Interviewer: What is the target?

Designer: It is an anti-sigma factor from Microvirga aerophila, possibly just one domain of the protein. The binder is a nanobody of 115 residues.

Interviewer: These are the starting sequences.

Target: MLGFLLGWSVRNFDIPPLGASAQVRALKHDATSAHRLLAAGGLASAFLTAEEAQLQRWVQRRVGGSFKIPDLSEFGMRFMGGQILPYKQDNAVALLLYRDDKGGRVTVYLRAGEHGQTRLHSARLDDTLVFYWLDSRCGYVVAAAPDLERLSNIAKAVYDYFERPSDDGARL

Nanobody: QVQLQESGGGLVQAGGSLRLSCAASGSVFSIAVVTWYRQAPGKQREWVATMLSDGSTSYASSVEGRFTLSRDNAKNTVYLQMNSLKPEDTAVYYCNLFLDWDSYWGQGTQVTVSS

Computed backbone of the complex, before any changes:
Amino acid sequence: MLGFLLGWSVRNFDIPPLGASAQVRALKHDATSAHRLLAAGGLASAFLTAEEAQLQRWVQRRVGGSFKIPDLSEFGMRFMGGQILPYKQDNAVALLLYRDDKGGRVTVYLRAGEHGQTRLHSARLDDTLVFYWLDSRCGYVVAAAPDLERLSNIAKAVYDYFERPSDDGARL
Amino acid sequence: QVQLQESGGGLVQAGGSLRLSCAASGSVFSIAVVTWYRQAPGKQREWVATMLSDGSTSYASSVEGRFTLSRDNAKNTVYLQMNSLKPEDTAVYYCNLFLDWDSYWGQGTQVTVSS
Repeated sequence: MLGFLLGWSVRNFDIPPLGASAQVRALKHDATSAHRLLAAGGLASAFLTAEEAQLQRWVQRRVGGSFKIPDLSEFGMRFMGGQILPYKQDNAVALLLYRDDKGGRVTVYLRAGEHGQTRLHSARLDDTLVFYWLDSRCGYVVAAAPDLERLSNIAKAVYDYFERPSDDGARL
Repeated sequence: QVQLQESGGGLVQAGGSLRLSCAASGSVFSIAVVTWYRQAPGKQREWVATMLSDGSTSYASSVEGRFTLSRDNAKNTVYLQMNSLKPEDTAVYYCNLFLDWDSYWGQGTQVTVSS
């Protein structure tokens, strides 16, 4: 505090926007809350729709390009349904729920309108492990029970779907 | 291209302590997942402890309460403090770094706990 207050001036204008750190913190907390609600099952699970084509069109409108619901069947994960929710003025959240045969659940939380580019991050909030990142258009969180190796592989597949989407067969 | 170097292993009597270090060639620990594994002769590799990029930690039940992870981002090093060591803790300890979808391994450091 003391001597560094004298160096306050011009260097303080190089400090990254405070909103970026708060944005990332909110992303992982909101996605964790959604995961816990959906992982509890029951009425929360009934909220999700299983109409995959409509969900895909909703997400495509928000993020552009050819979007498909990530196929996680190689991990034994079956898509159970999803929902689009409003998030602040003109933005939206897509929630996707997957389940394996042992009752394990994975949620994918996509929040449109995020501005940033991050490397891969990980966090644990209580009993939930998350991998998350931002690209130029969206924030992404993949959440599940704490199984690091399994979730890292699933999150990689999700990352590849969103960062290199399987589209209509562009030949290059 | 991340290089890892483990150190701090050695011979110690039961009830003693050691501190293992995993040093990286770059400033990566604020965005990496660091995991310690161990492998005793004739046994499969066993998970010991993990630190996520946010600094949160988790431990195998066999070591919880005795082992503590910490990191020093300025020195690009993660530490495993091992207290109340038992003969069953004898193993080669490996540091694994998961960074941007790639895994990097150290060479391992031997820990031997005599009864």

Where is the binding site?

Designer: It spans the target's strand residues His121 to Arg124, Leu129, Phe131 and Tyr132, loop residues Arg119 and Leu120, and helix residues Lys28, Leu148, Ser152, Ala155, Lys156 and Tyr159. Numbering is sequential along each chain, with no antibody scheme. All structures and binding effects here are computed, not measured.

Interviewer: Each mutant is compared with the baseline, the best design so far. What does Val33Trp do in the binder's CDR1?

Designer: It is expected to reduce affinity sharply. Val33 rests against the target's Leu148, whereas the mutant has no reliable docking position. The large indole probably cannot fit where valine does.

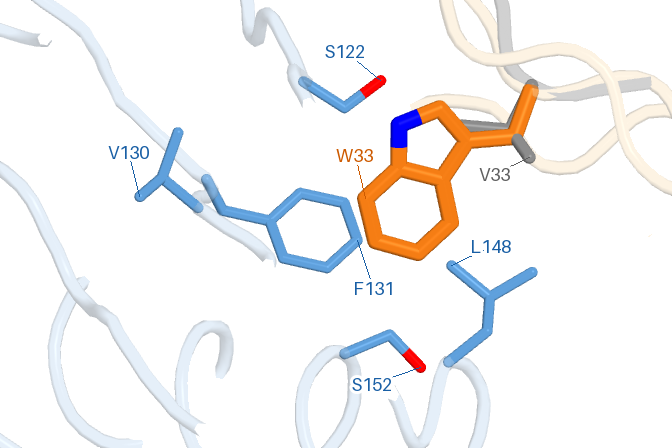
Val33Trp overlaid on the earlier pose near target Phe131 and Leu148, with the old side chain gray, the new one orange and target residues blue. Throughout, dashed lines are the polar contacts of just the one model drawn; the text counts only contacts that most of the models share.

Interviewer: And Ser53His, in CDR2?

Designer: It ranks far worse. Ser53 hydrogen-bonds to the target's Ser122 through both its hydroxyl and its backbone. With histidine, the binder's placement becomes uncertain, perhaps because a ring cannot keep that close geometry.

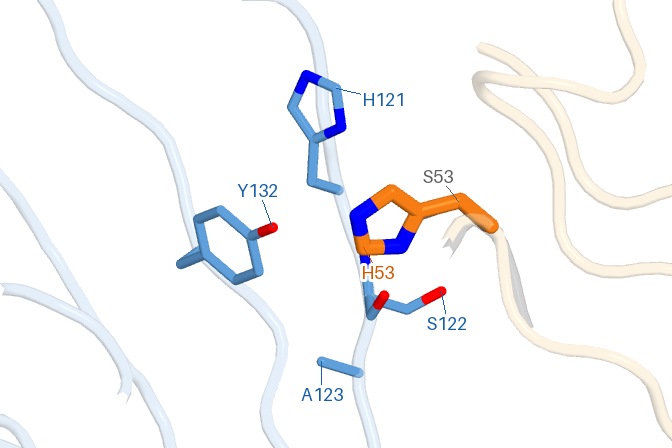
Ser53His overlaid on the earlier pose, with target His121, Ser122, Ala123 and Tyr132.

Interviewer: What about Leu52Thr, next door?

Designer: The modelled interaction gets stronger. Leucine lies against the target's Ser122, Ala123, Arg124 and Leu129, and threonine keeps only Ser122 and Ala123. But the pose shifts, and the binder's Asp54 gains a salt bridge to target Lys28. A shorter side chain may let the loop settle more favorably. This mutant becomes the baseline.

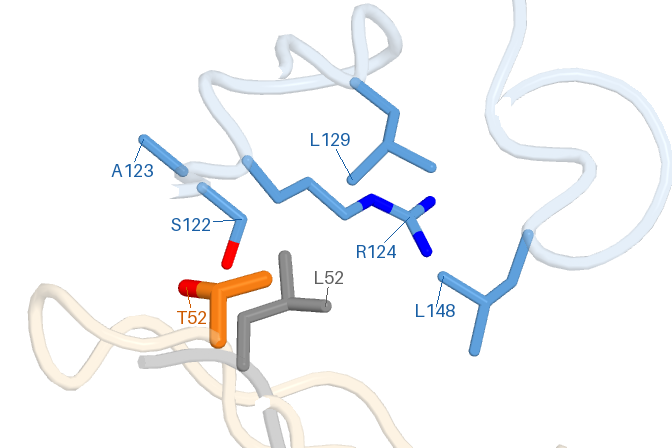
Leu52Thr with target Ser122, Ala123, Arg124 and Leu129.

Interviewer: How does Ser30Asp fare in CDR1?

Designer: It is expected to enhance affinity, and it is carried forward. Serine has no lasting contact with the target, and aspartate only grazes target His121. The pose moves again, but so faint a contact does not explain the gain.

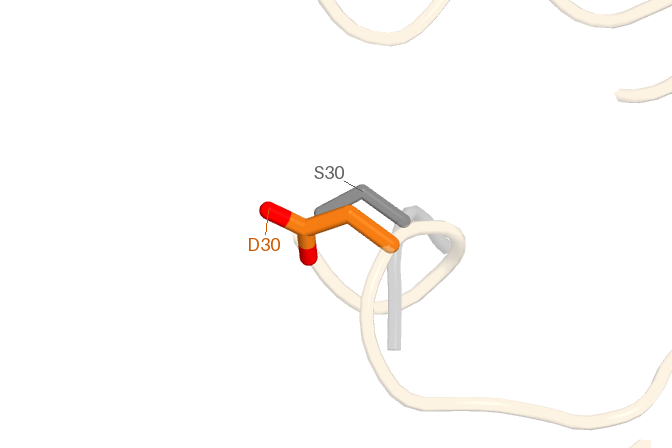
Ser30Asp, with no target residue close enough to be drawn.

Interviewer: What happens with Ser53Thr?

Designer: It is predicted to be very damaging. Threonine keeps most of the hydrogen bonding to target Ser122, but loses the backbone-to-backbone bond that serine makes in the current baseline. Its extra methyl group may push the main chains out of alignment, so a hydroxyl alone seems insufficient.

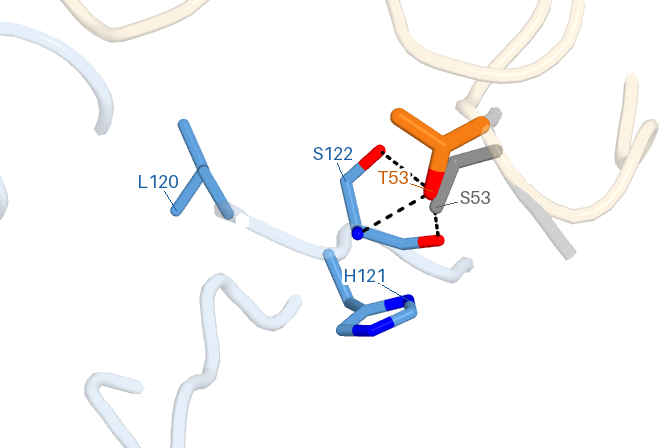
Ser53Thr with target Leu120, His121 and Ser122.

Interviewer: Further along CDR2, what about Ser56Lys?

Designer: That is expected to hurt. Ser56 sits against the target's Arg124 and hydrogen-bonds to its backbone. Lysine loses the bond and only brushes the arginine. Losing the hydroxyl probably matters, and the like charges may also repel.

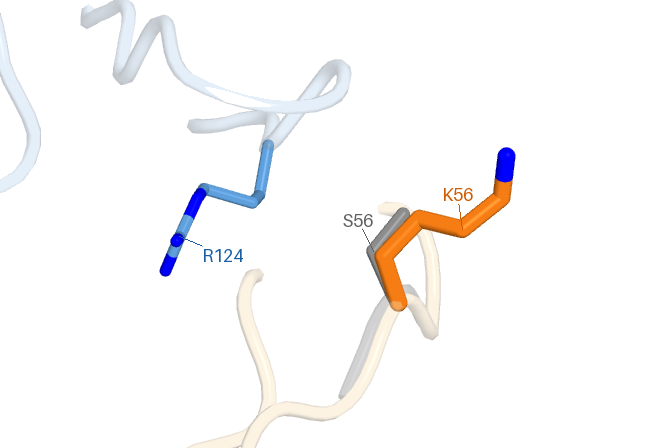
Ser56Lys with target Arg124.

Interviewer: And Ser56Leu?

Designer: The modelled interaction gets much weaker, and no dependable pose emerges. Leucine's side chain cannot make serine's hydrogen bond to target Arg124. Since it is uncharged, repulsion cannot be the whole story at this position.

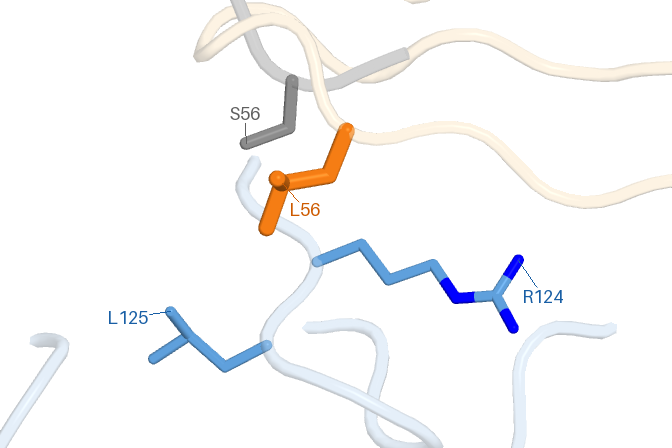
Ser56Leu with target Arg124 and Leu125.

Interviewer: What does Ser53Ile do?

Designer: It ranks far below the baseline, and the prediction cannot place the binder with confidence. Isoleucine branches near the backbone, as threonine does, and also lacks a hydroxyl to offer target Ser122. Both features probably count against it.

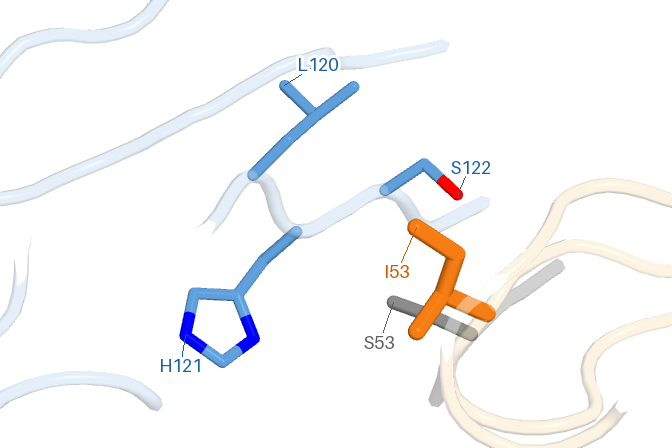
Ser53Ile with target Leu120, His121 and Ser122.

Interviewer: How about Ala32Ser in CDR1 together with Ser58Asp in CDR2?

Designer: The pair is predicted to be tolerated, ranking about the same, so the baseline stays. Binder position 32 just skims target Ser122 with either residue. Position 58 goes from a light touch on target Arg124 to closer packing and a salt bridge. That brings no net gain, perhaps because burying charges costs water contacts, though the substitutions' separate effects are unknown.

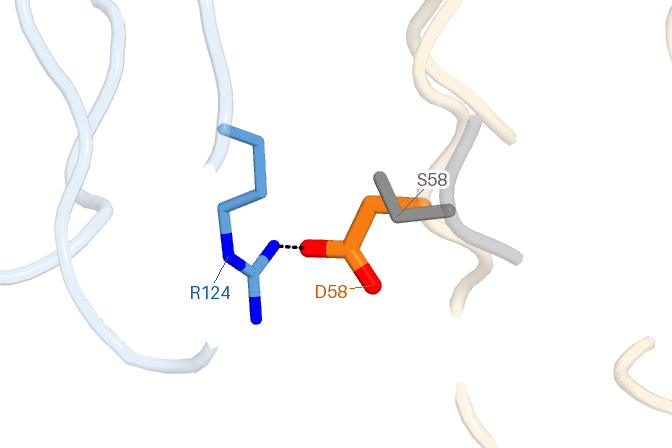
Ser58Asp with target Arg124.

Interviewer: In CDR3, what do Leu99Ile and Asp102Lys do together?

Designer: They are predicted to be advantageous, and both join the baseline. Binder position 99 only grazes target Arg119 before and after, and position 102 makes no persistent contact either way. The change appears at the binder's Asp100, which now lies against Arg119 and hydrogen-bonds to the backbone of target Leu120. The pair may reshape the loop, but neither substitution can be credited alone.

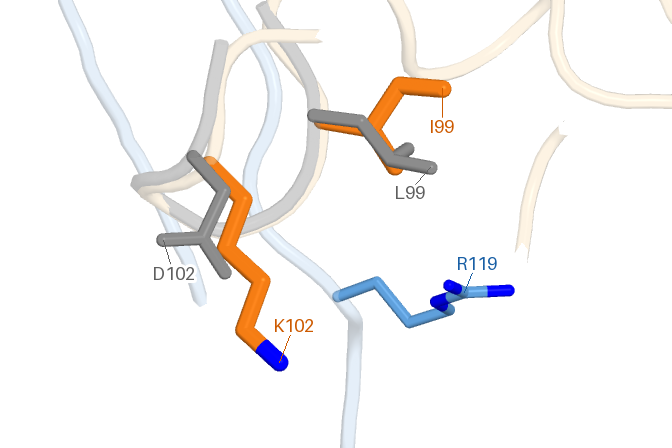
Leu99Ile and Asp102Lys with target Arg119.

Interviewer: Back in CDR1, what about Val33Ser?

Designer: It is expected to reduce affinity greatly, leaving the docking uncertain. Serine is smaller and more polar than valine, a poor partner for the target's Leu148. Taken with tryptophan, this suggests a need for a hydrophobic side chain of closely matched size.

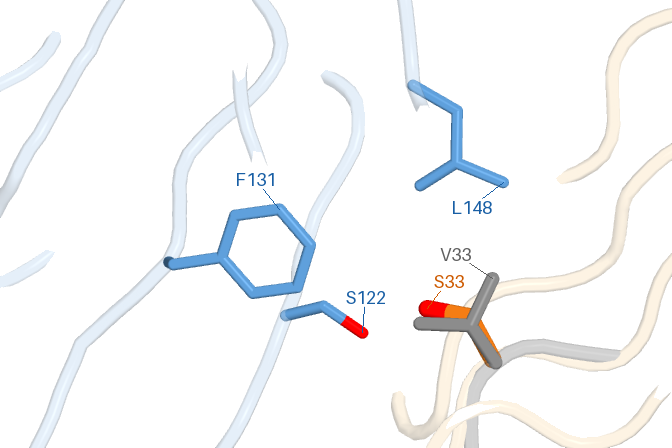
Val33Ser overlaid on the earlier pose, with target Ser122, Phe131 and Leu148.

Interviewer: And Val33Ala combined with Asp54Trp?

Designer: That mutant ranks far worse, with no trustworthy pose. Alanine has less surface to offer target Leu148. Asp54 forms the salt bridge to target Lys28, rests on Ala123 and pairs its backbone with Ser122, and tryptophan replaces its charge with bulk. Either substitution, or both, could be responsible.

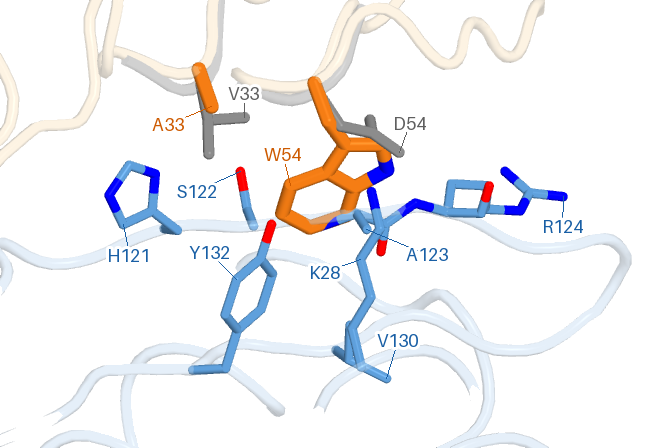
Asp54Trp and Val33Ala overlaid on the earlier pose, with target residues including Lys28, Ser122 and Ala123.

Interviewer: What is the prediction for Ser56Ile?

Designer: It is expected to hurt badly. Isoleucine still lies against target Arg124, but the hydrogen bond to its backbone is gone. The binder's Ser53 also loses its main-chain bond with target Ser122. As with lysine and leucine, a larger side chain without the hydroxyl appears to suit this spot poorly.

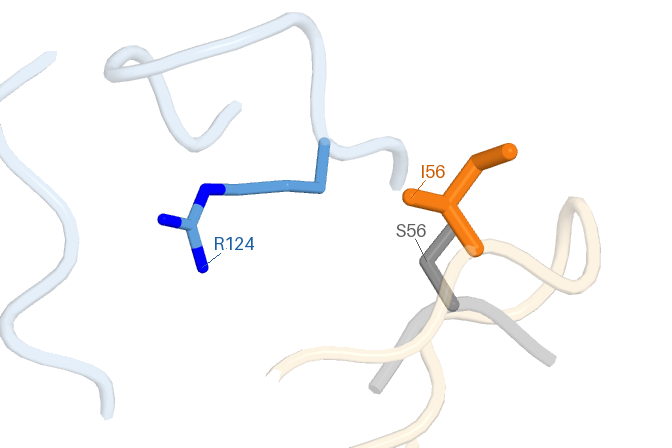
Ser56Ile with target Arg124.

Interviewer: How does Ser53Asp compare?

Designer: The modelled interaction is far weaker, and the binder has no well-defined placement. Aspartate can accept hydrogen bonds, but it is larger than serine and normally cannot donate one from its side chain. It probably cannot reproduce the close network with target Ser122.

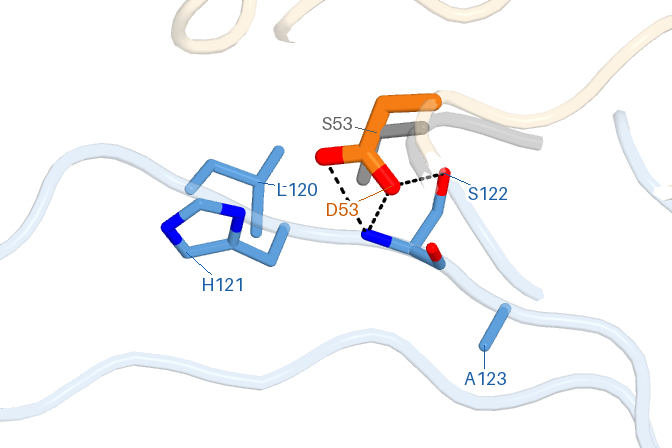
Ser53Asp with target Leu120, His121, Ser122 and Ala123.

Interviewer: And Ser58Pro?

Designer: It is predicted to be highly damaging. In the current baseline, Ser58 touches and hydrogen-bonds to target Arg124, and proline keeps only the packing. Elsewhere, the binder's Ser53 loses its main-chain bond to target Ser122, and Asp100 loses its bond to target Leu120. Since the mutant with aspartate here is tolerated, proline's rigid backbone may be the trouble, disturbing how the whole binder sits.

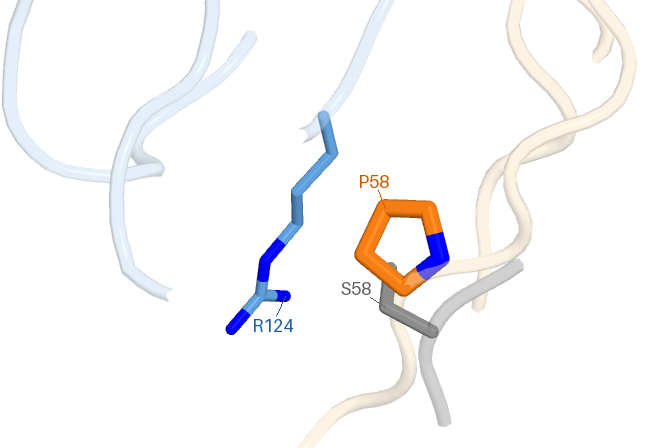
Ser58Pro with target Arg124.

Interviewer: Which design is best overall?

Designer: The one carrying Ser30Asp, Leu52Thr, Leu99Ile and Asp102Lys. It ranks far better than the start, and its interface is predicted with confidence.

Final nanobody: QVQLQESGGGLVQAGGSLRLSCAASGSVFDIAVVTWYRQAPGKQREWVATMTSDGSTSYASSVEGRFTLSRDNAKNTVYLQMNSLKPEDTAVYYCNLFIDWKSYWGQGTQVTVSS

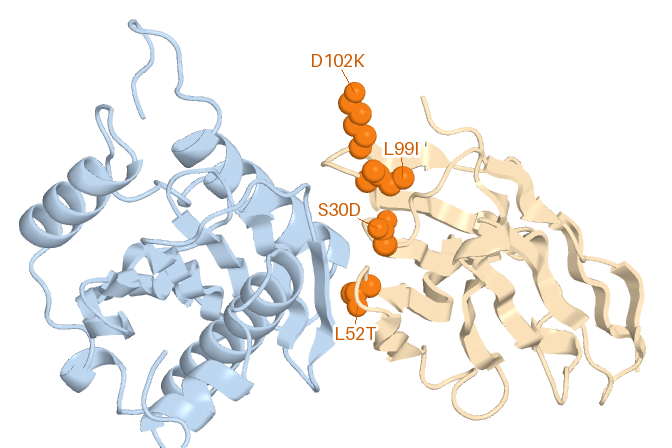
The whole final complex, with the target pale blue, the binder pale orange and side chains that differ from the start as orange spheres.

Interviewer: So what does this target want from a binder?

Designer: The predictions favor small, polar CDR2 side chains along the target's strand from Ser122 to Arg124. The binder's Ser53 bonds closely with Ser122, while Thr52 and Ser56 hydrogen-bond to Arg124's backbone. Ser58 also bonds to Arg124, though aspartate appears acceptable there. Acidic Asp54 and Asp100 pair with the target's Lys28 and Arg119.

The modelled hydrophobic contacts come from the binder's Val33 on target Leu148, Ile31 on Arg119, Phe98 on Phe131 and Ser152, and Trp101 on Leu120, Ala155, Lys156 and Tyr159. Of these, only Val33 is varied, and a medium-sized nonpolar side chain seems to suit it best.

The predictions argue against enlarging the binder's Ser53 even by a methyl group, putting lysine or hydrophobic bulk at 56, placing proline at 58, or making 33 much larger or small and polar. They favor keeping the main-chain pairing with target Ser122 and the hydrogen bonds around it intact.